# Editing a minibinder against ribosomal protein uL23

The target was bacterial uL23, a protein of the large ribosomal subunit that sits near the exit of the tunnel through which new chains emerge.

Target sequence: MKALSPYEIVQVPVYSEKADRLRETQNWYTFRVHPAANKIQIRQAVEQIFGVKVEKVRVIRMKPKPRGRMWRRGRRGSKPAWKKALVKLQAGQKIDILQV

Starting binder, 94 residues: PSAAELHRMAEILAGFILNMARGIEPYDPRGARRYARRARRIQRALARTSDPRRIRRLQRRAARAFRRIYRLYVYYPPEVLEDPAQSGQAVEEQ

Backbone model:
Amino acid sequence: MKALSPYEIVQVPVYSEKADRLRETQNWYTFRVHPAANKIQIRQAVEQIFGVKVEKVRVIRMKPKPRGRMWRRGRRGSKPAWKKALVKLQAGQKIDILQV
Amino acid sequence: PSAAELHRMAEILAGFILNMARGIEPYDPRGARRYARRARRIQRALARTSDPRRIRRLQRRAARAFRRIYRLYVYYPPEVLEDPAQSGQAVEEQ
Repeated sequence: MKALSPYEIVQVPVYSEKADRLRETQNWYTFRVHPAANKIQIRQAVEQIFGVKVEKVRVIRMKPKPRGRMWRRGRRGSKPAWKKALVKLQAGQKIDILQV
Repeated sequence: PSAAELHRMAEILAGFILNMARGIEPYDPRGARRYARRARRIQRALARTSDPRRIRRLQRRAARAFRRIYRLYVYYPPEVLEDPAQSGQAVEEQ
């Protein structure tokens, strides 16, 4: 298996009301990550991309879900499975870029 | 934020724009090419400048493009914003 680059591992930040709350109150940041990535790879990628120190990583597999009414508009199938990572930064560190 | 920080922010945003462009490509290939070109143009401009005002403009441009493609990205491919705890559709890995 060829090595995954940091941007192949950390694919996109997740914005949601819960993700924003976790960031603001507990310093947890939420990302979509490569399905094959493990906690160690995710920690290293986040530290390398953002120049921060990571305290903890939690990984959650998100199950596929059916698209409701979108099936009737030619956009079909279930939403594919994906992997979510919660990344807690060391105290005093933050990632300002995610405030876009 | 310092010019160095803004430069780093713009670089990171361009990287995420490229990731999202790859993700939407099967659904909107012309949009994907447009955003990828924009991100690469921003990357090239960042590599050629140390002017703080130009860096600030590039960071603002990257942020705007990021927000725009993010709306497309969540529309076409997998759900990124859903709260899985509420739906019971998530499994935590060890």

The site included a largely hydrophobic patch formed by target Y7, V12, P13, Y15, I49, F50, I97 and V100, which the binder covered with its first and third helices. The binder's tail ran past several lysines and paired with the target strand spanning R58 to M62.

All structures and outcomes here were computed, and only experiments could confirm them. Each candidate was made from the best design so far, called the reference, and ranked against it.

## F16M and Y70I

The first candidate changed F to M at position 16 and Y to I at position 70. Binder F16, in the first helix, lay against target Y7, V10 through P13, and F50. Binder Y70, in the third, touched target V12 and Y15 and hydrogen-bonded to the backbone of Y15.

It ranked far lower. The pose shifted, with methionine reaching only target P13 and F50, and isoleucine only Y15. Losing both broad rings probably left the patch poorly covered.

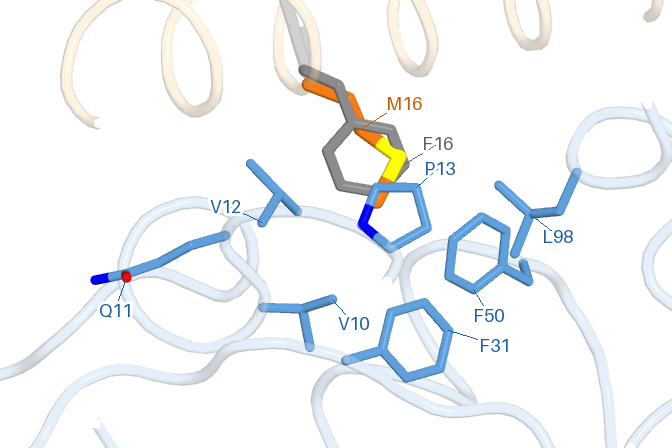
F16M near target V12, P13 and F50, with the old side chain gray, the new one orange and target residues blue. Only one of the repeated predictions is pictured each time, with dashes for its possible hydrogen bonds; the discussion ignores those that don't recur across predictions.

## F66Y, Y70V and P84A

Next came F to Y at position 66, Y to V at 70 and P to A at 84. Binder F66 rested on target P13, Y15 and V100, close to Y70, while P84 in the tail met target M62 and K84.

The result ranked far below the reference. Binder Y66 hydrogen-bonded to target Y15 but left P13, valine lost tyrosine's backbone bond and V12 contact, and alanine only grazed its neighbors. Any of these losses could have contributed.

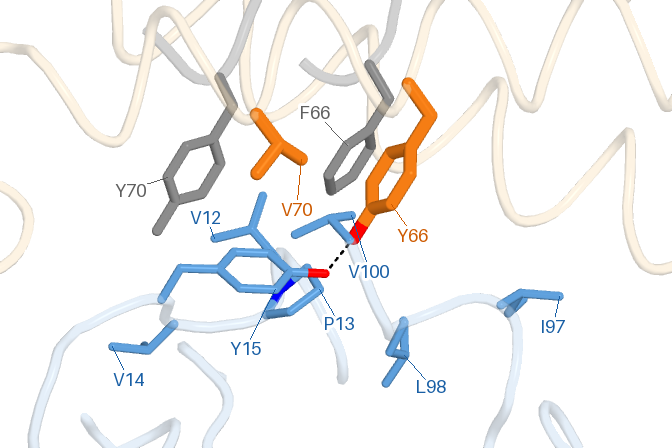
F66Y and Y70V beside target P13, Y15 and V100.

## Y70S

A single edit, Y to S at position 70, replaced the ring lying across target V12 and Y15.

This ranked far lower too. Serine scarcely reached target Y15 and made no backbone bond. A hydroxyl alone was apparently insufficient without the ring that carried it to the target and covered the nonpolar surface.

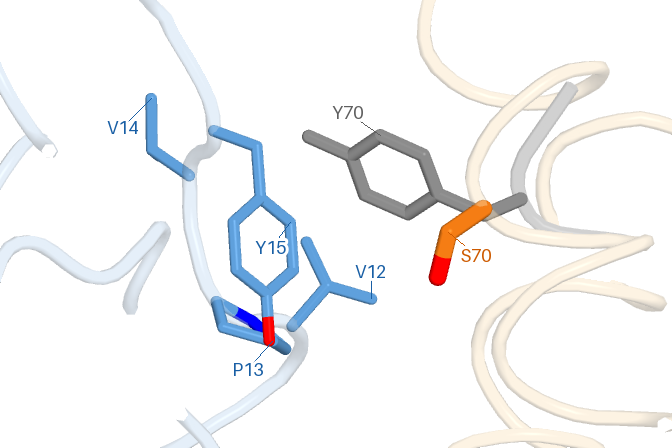
Y70S facing target V12 and Y15.

## E79D

Changing E to D at position 79 shortened a tail residue that formed a salt bridge with target K79.

The candidate ranked higher and became the reference. Aspartate had no stable contact in this model, and binder E82 also lost its salt bridge to target K65. The contacts did not explain the gain.

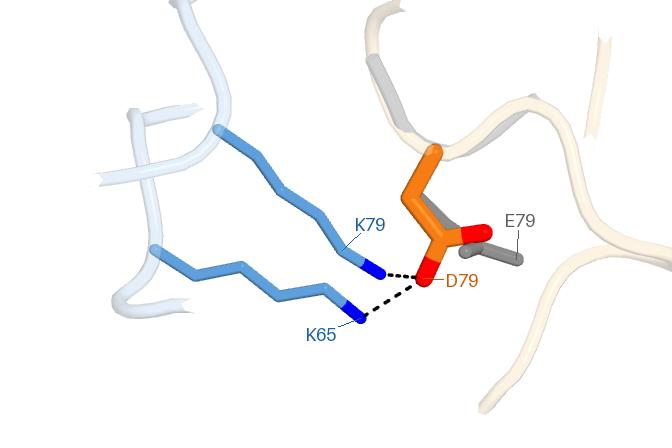
E79D near target K65 and K79.

## Y70R

With Y to R at position 70, a long, positive side chain replaced the tyrosine bonded to target Y15's backbone.

The design ranked far lower. Arginine still touched target Y15, but gave up V12 and bonded to the backbone of V100 instead, as the pose shifted. Length and hydrogen-bonding ability seemed a poor substitute for tyrosine's particular shape.

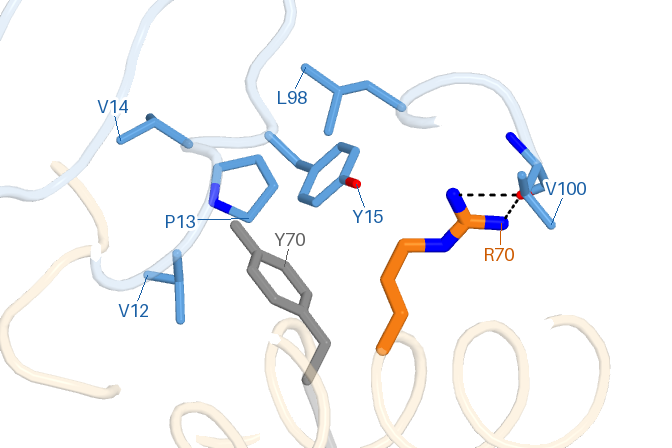
Y70R among target V12, Y15 and V100.

## I12M

This candidate changed I to M at position 12, where the first helix nestled against target I49, F50 and I97.

Although the chemistry was similar, it ranked far lower. Methionine kept target I49 and F50 but lost I97, and the binder moved. The compact, branched isoleucine probably fitted between these residues better than a flexible chain.

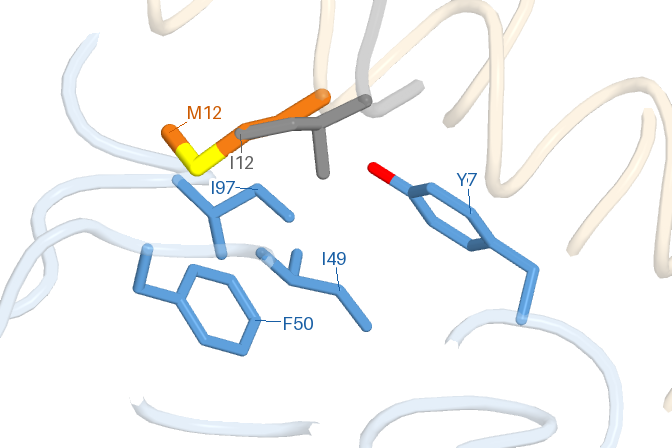
I12M beside target I49, F50 and I97.

## M9R, Y70N and V91E

Here the edits were M to R at position 9, Y to N at 70 and V to E at 91. Binder M9 touched target I97, Y70 spanned target V12 and Y15, and V91 paired with the backbone of target R61.

Together they ranked far lower. Arginine retained the I97 contact and glutamate added a salt bridge to target K63, but the pose shifted and asparagine kept only a side-on hold through its contact with Y15. Earlier results made position 70 the likeliest cause.

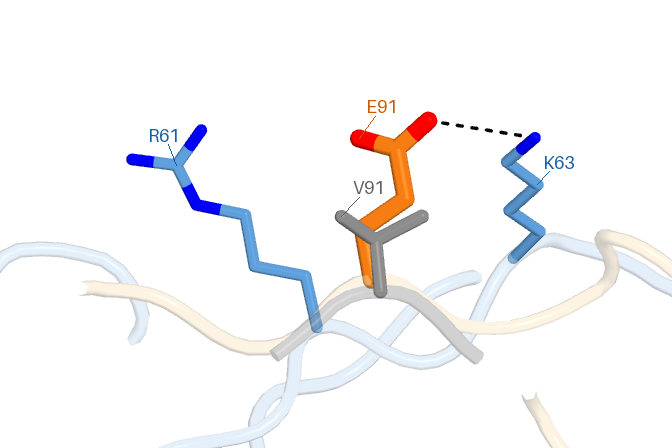
V91E next to target R61 and K63.

## M9R

M to R at position 9 was then tried alone, at the first helix's contact with target I97.

It ranked about level, so the reference stayed. Arginine still lay against I97, plausibly using its hydrocarbon stem as methionine had. This suggested that the previous drop came mainly from the other edits.

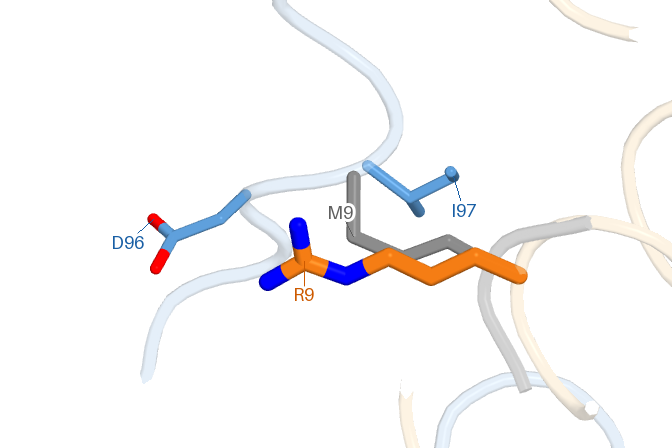
M9R near target D96 and I97.

## G15Y and V91Q

The next pair was G to Y at position 15 and V to Q at 91. Binder G15, in the first helix, hardly reached target Y7, and V91 held target R61 through its backbone.

This candidate ranked higher, and both edits were carried forward. In a shifted pose, the new tyrosine and binder I12 both met target Y7, while glutamine kept the strand pairing and reached target K63. Either extension of the interface could have helped.

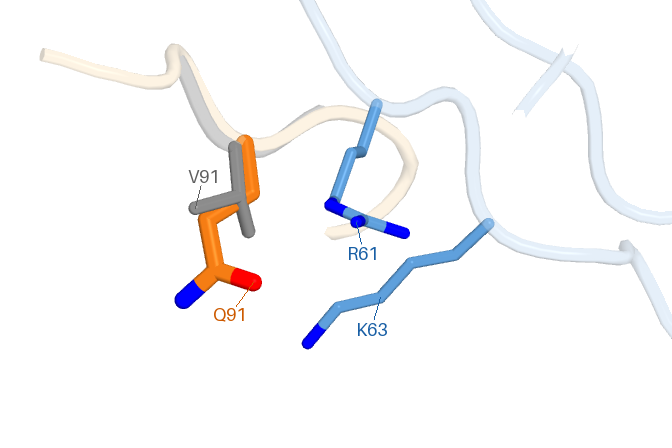
V91Q alongside target R61 and K63.

## R8F and D79Y

Aromatic rings arrived with R to F at position 8 and D to Y at 79. Binder R8 hydrogen-bonded to the backbones of target Q48 and I49. In the current reference, D79 formed salt bridges with target R67 and K79.

The pair ranked far lower. Phenylalanine settled against target I49 and F50, and tyrosine against target R32 and W82. The added packing apparently failed to repay the lost polar interactions, though the two edits' shares were unknown.

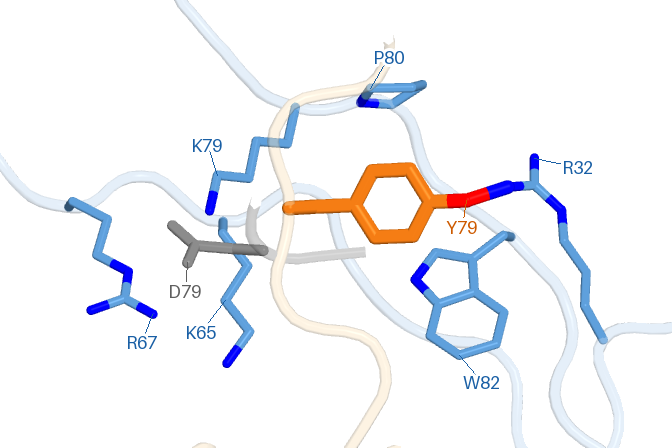
D79Y among target R32, R67, K79 and W82.

## R67A and E82W

This candidate combined R to A at position 67 with E to W at 82. Binder R67 leaned on target V100 from the third helix, and E82 formed a salt bridge with target K79.

It ranked lower. Alanine made no lasting contact, and tryptophan merely brushed target M62 and K84. Both edits removed an interaction while offering little in return, which probably accounted for the decline.

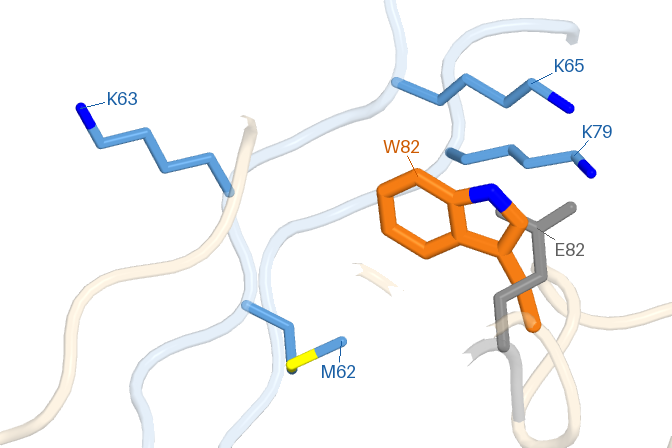
E82W near target M62, K65 and K79.

## F16I and E82Y

F to I at position 16 came with E to Y at 82. The binder's phenylalanine covered target V10, Q11, P13 and F50, and its glutamate paired with target K79.

The ranking was far lower. Isoleucine reached only target P13, and tyrosine lost the salt bridge and just grazed target W82. As with methionine, the reduced coverage at position 16 suggested a need for the ring, although neither replacement was tested alone.

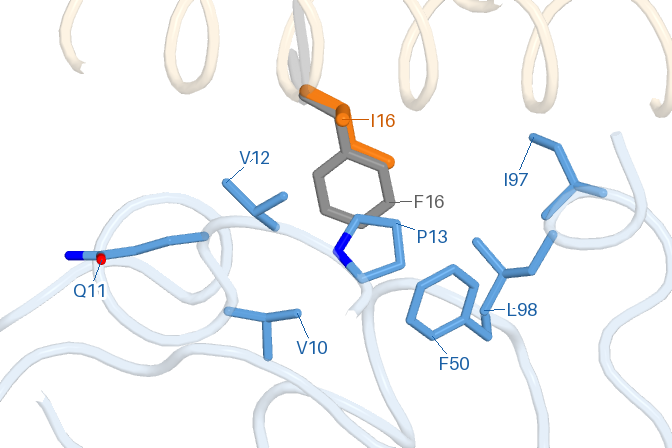
F16I facing target V10, Q11, P13 and F50.

## Y15E, P77N and D83P

These edits were Y to E at position 15, P to N at 77 and D to P at 83. Binder Y15 rested on target Y7, P77 was only loosely near target K79, and D83 formed a salt bridge with target K18.

The candidate ranked higher and took over as the reference. Glutamate still touched target Y7, so that contact needed no ring. Asparagine and proline made only glancing contacts, and the K18 bridge disappeared. Proline may have stiffened the tail usefully, but the contacts offered no clear explanation.

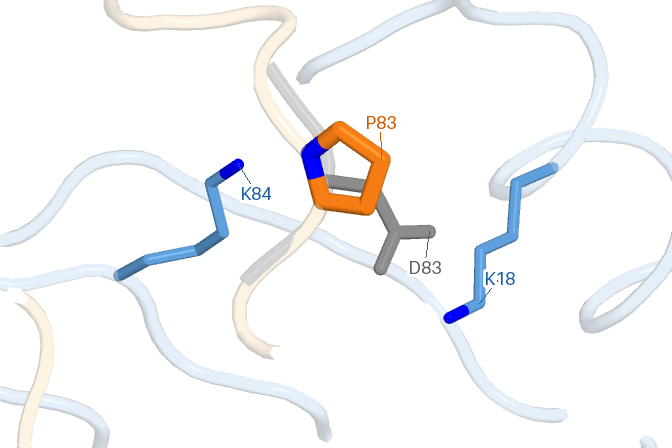
D83P near target K18 and K84.

## R8Q

R to Q at position 8 removed the charge from a binder side chain that hydrogen-bonded to target I49's backbone.

The ranking was essentially unchanged, and the edit was not kept. Glutamine made the same bond, suggesting that a hydrogen-bond donor mattered more here than positive charge.

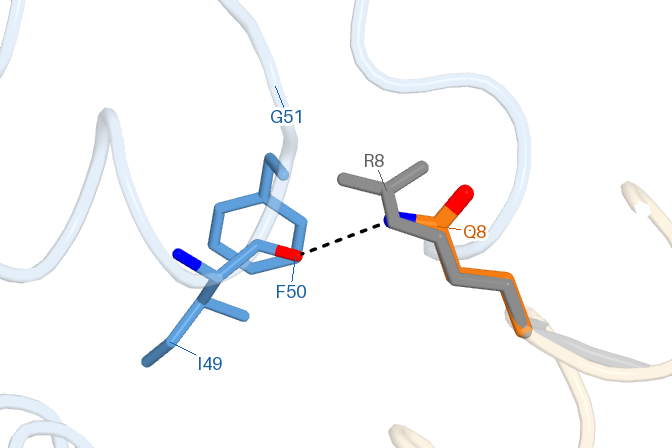
R8Q beside target I49, F50 and G51.

## L13V and L81H

Two leucines changed: L to V at position 13 and L to H at 81. Binder L13 touched target I97 and V100, while L81 in the tail touched target S16.

This ranked about even with the reference, which remained in place. Valine kept target I97 and traded V100 for L98, and histidine kept S16. With comparable contacts available, both positions appeared fairly tolerant.

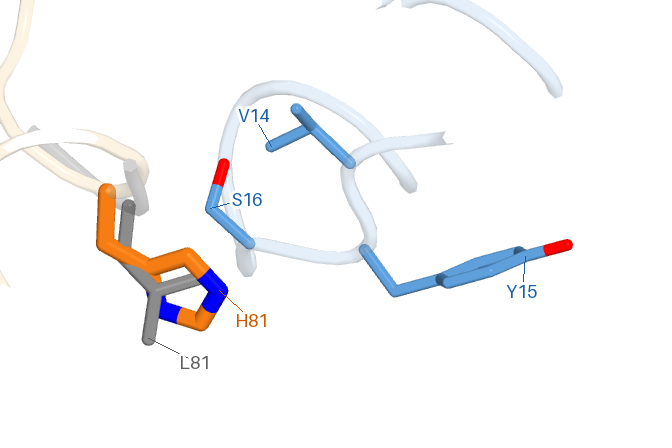
L81H by target V14, Y15 and S16.

## V80I, P84V and Q91W

The tail received V to I at position 80, P to V at 84 and Q to W at 91. Binder V80 touched target W82 and bonded to K84 through its backbone. Binder P84 met target I60, and Q91 met target R61 and K63.

The candidate ranked neither higher nor lower, and was not adopted. Isoleucine moved to target V12 and V14, valine kept I60, and tryptophan's backbone paired with V59 instead of R61. The tail seemed able to adopt another, similarly favorable arrangement.

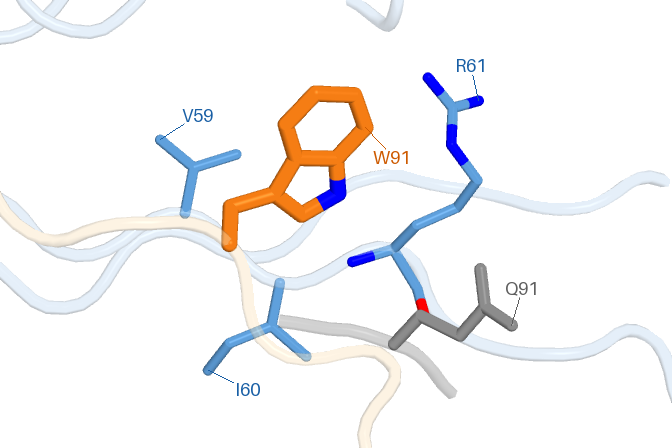
Q91W near target V59, I60 and R61, with the old binder laid onto the new pose.

## The final design

The best design was the one produced by Y15E, P77N and D83P, which also inherited E79D and V91Q. Position 15 had thus gone from glycine to glutamate. It ranked far higher than the start, and its interface was predicted with confidence.

Final sequence: PSAAELHRMAEILAEFILNMARGIEPYDPRGARRYARRARRIQRALARTSDPRRIRRLQRRAARAFRRIYRLYVYYNPDVLEPPAQSGQAQEEQ

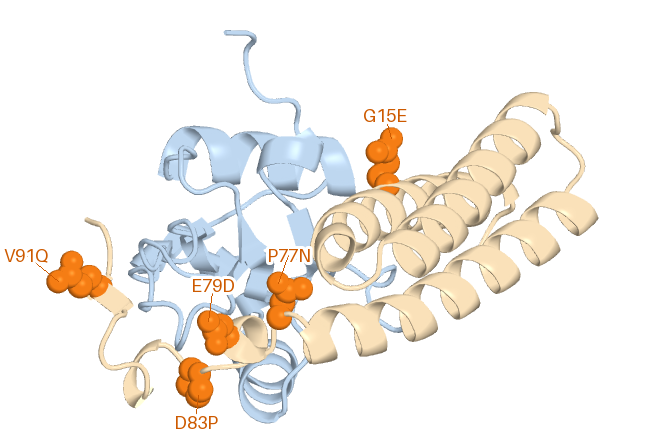
The final complex, with the target pale blue, the binder pale orange and side chains that differ from the start as orange spheres.

## What uL23 wants from a binder

The predictions favored a closely fitted hydrophobic core. Binder Y70 had the strongest support, with its ring on target V12 and Y15 and a hydrogen bond to the backbone there. Branched I12 suited target I49, F50 and I97. Phenylalanines at binder positions 16 and 66 covered target P13 and its surroundings, though they were only edited in combination.

At the edges, the models favored a hydrogen-bond donor at binder position 8 and a side chain able to reach target Y7 at 15, while 9, 13 and 81 accepted alternatives. The best tail kept its backbone pairing along target V59 to K63, with glutamine at 91 and acidic residues at 79 and 82, although not every salt bridge was needed.

The changes the predictions argued against were replacing Y70, swapping I12 for a flexible chain, shrinking F16, and trading polar contacts at positions 8, 79 and 82 for aromatic bulk.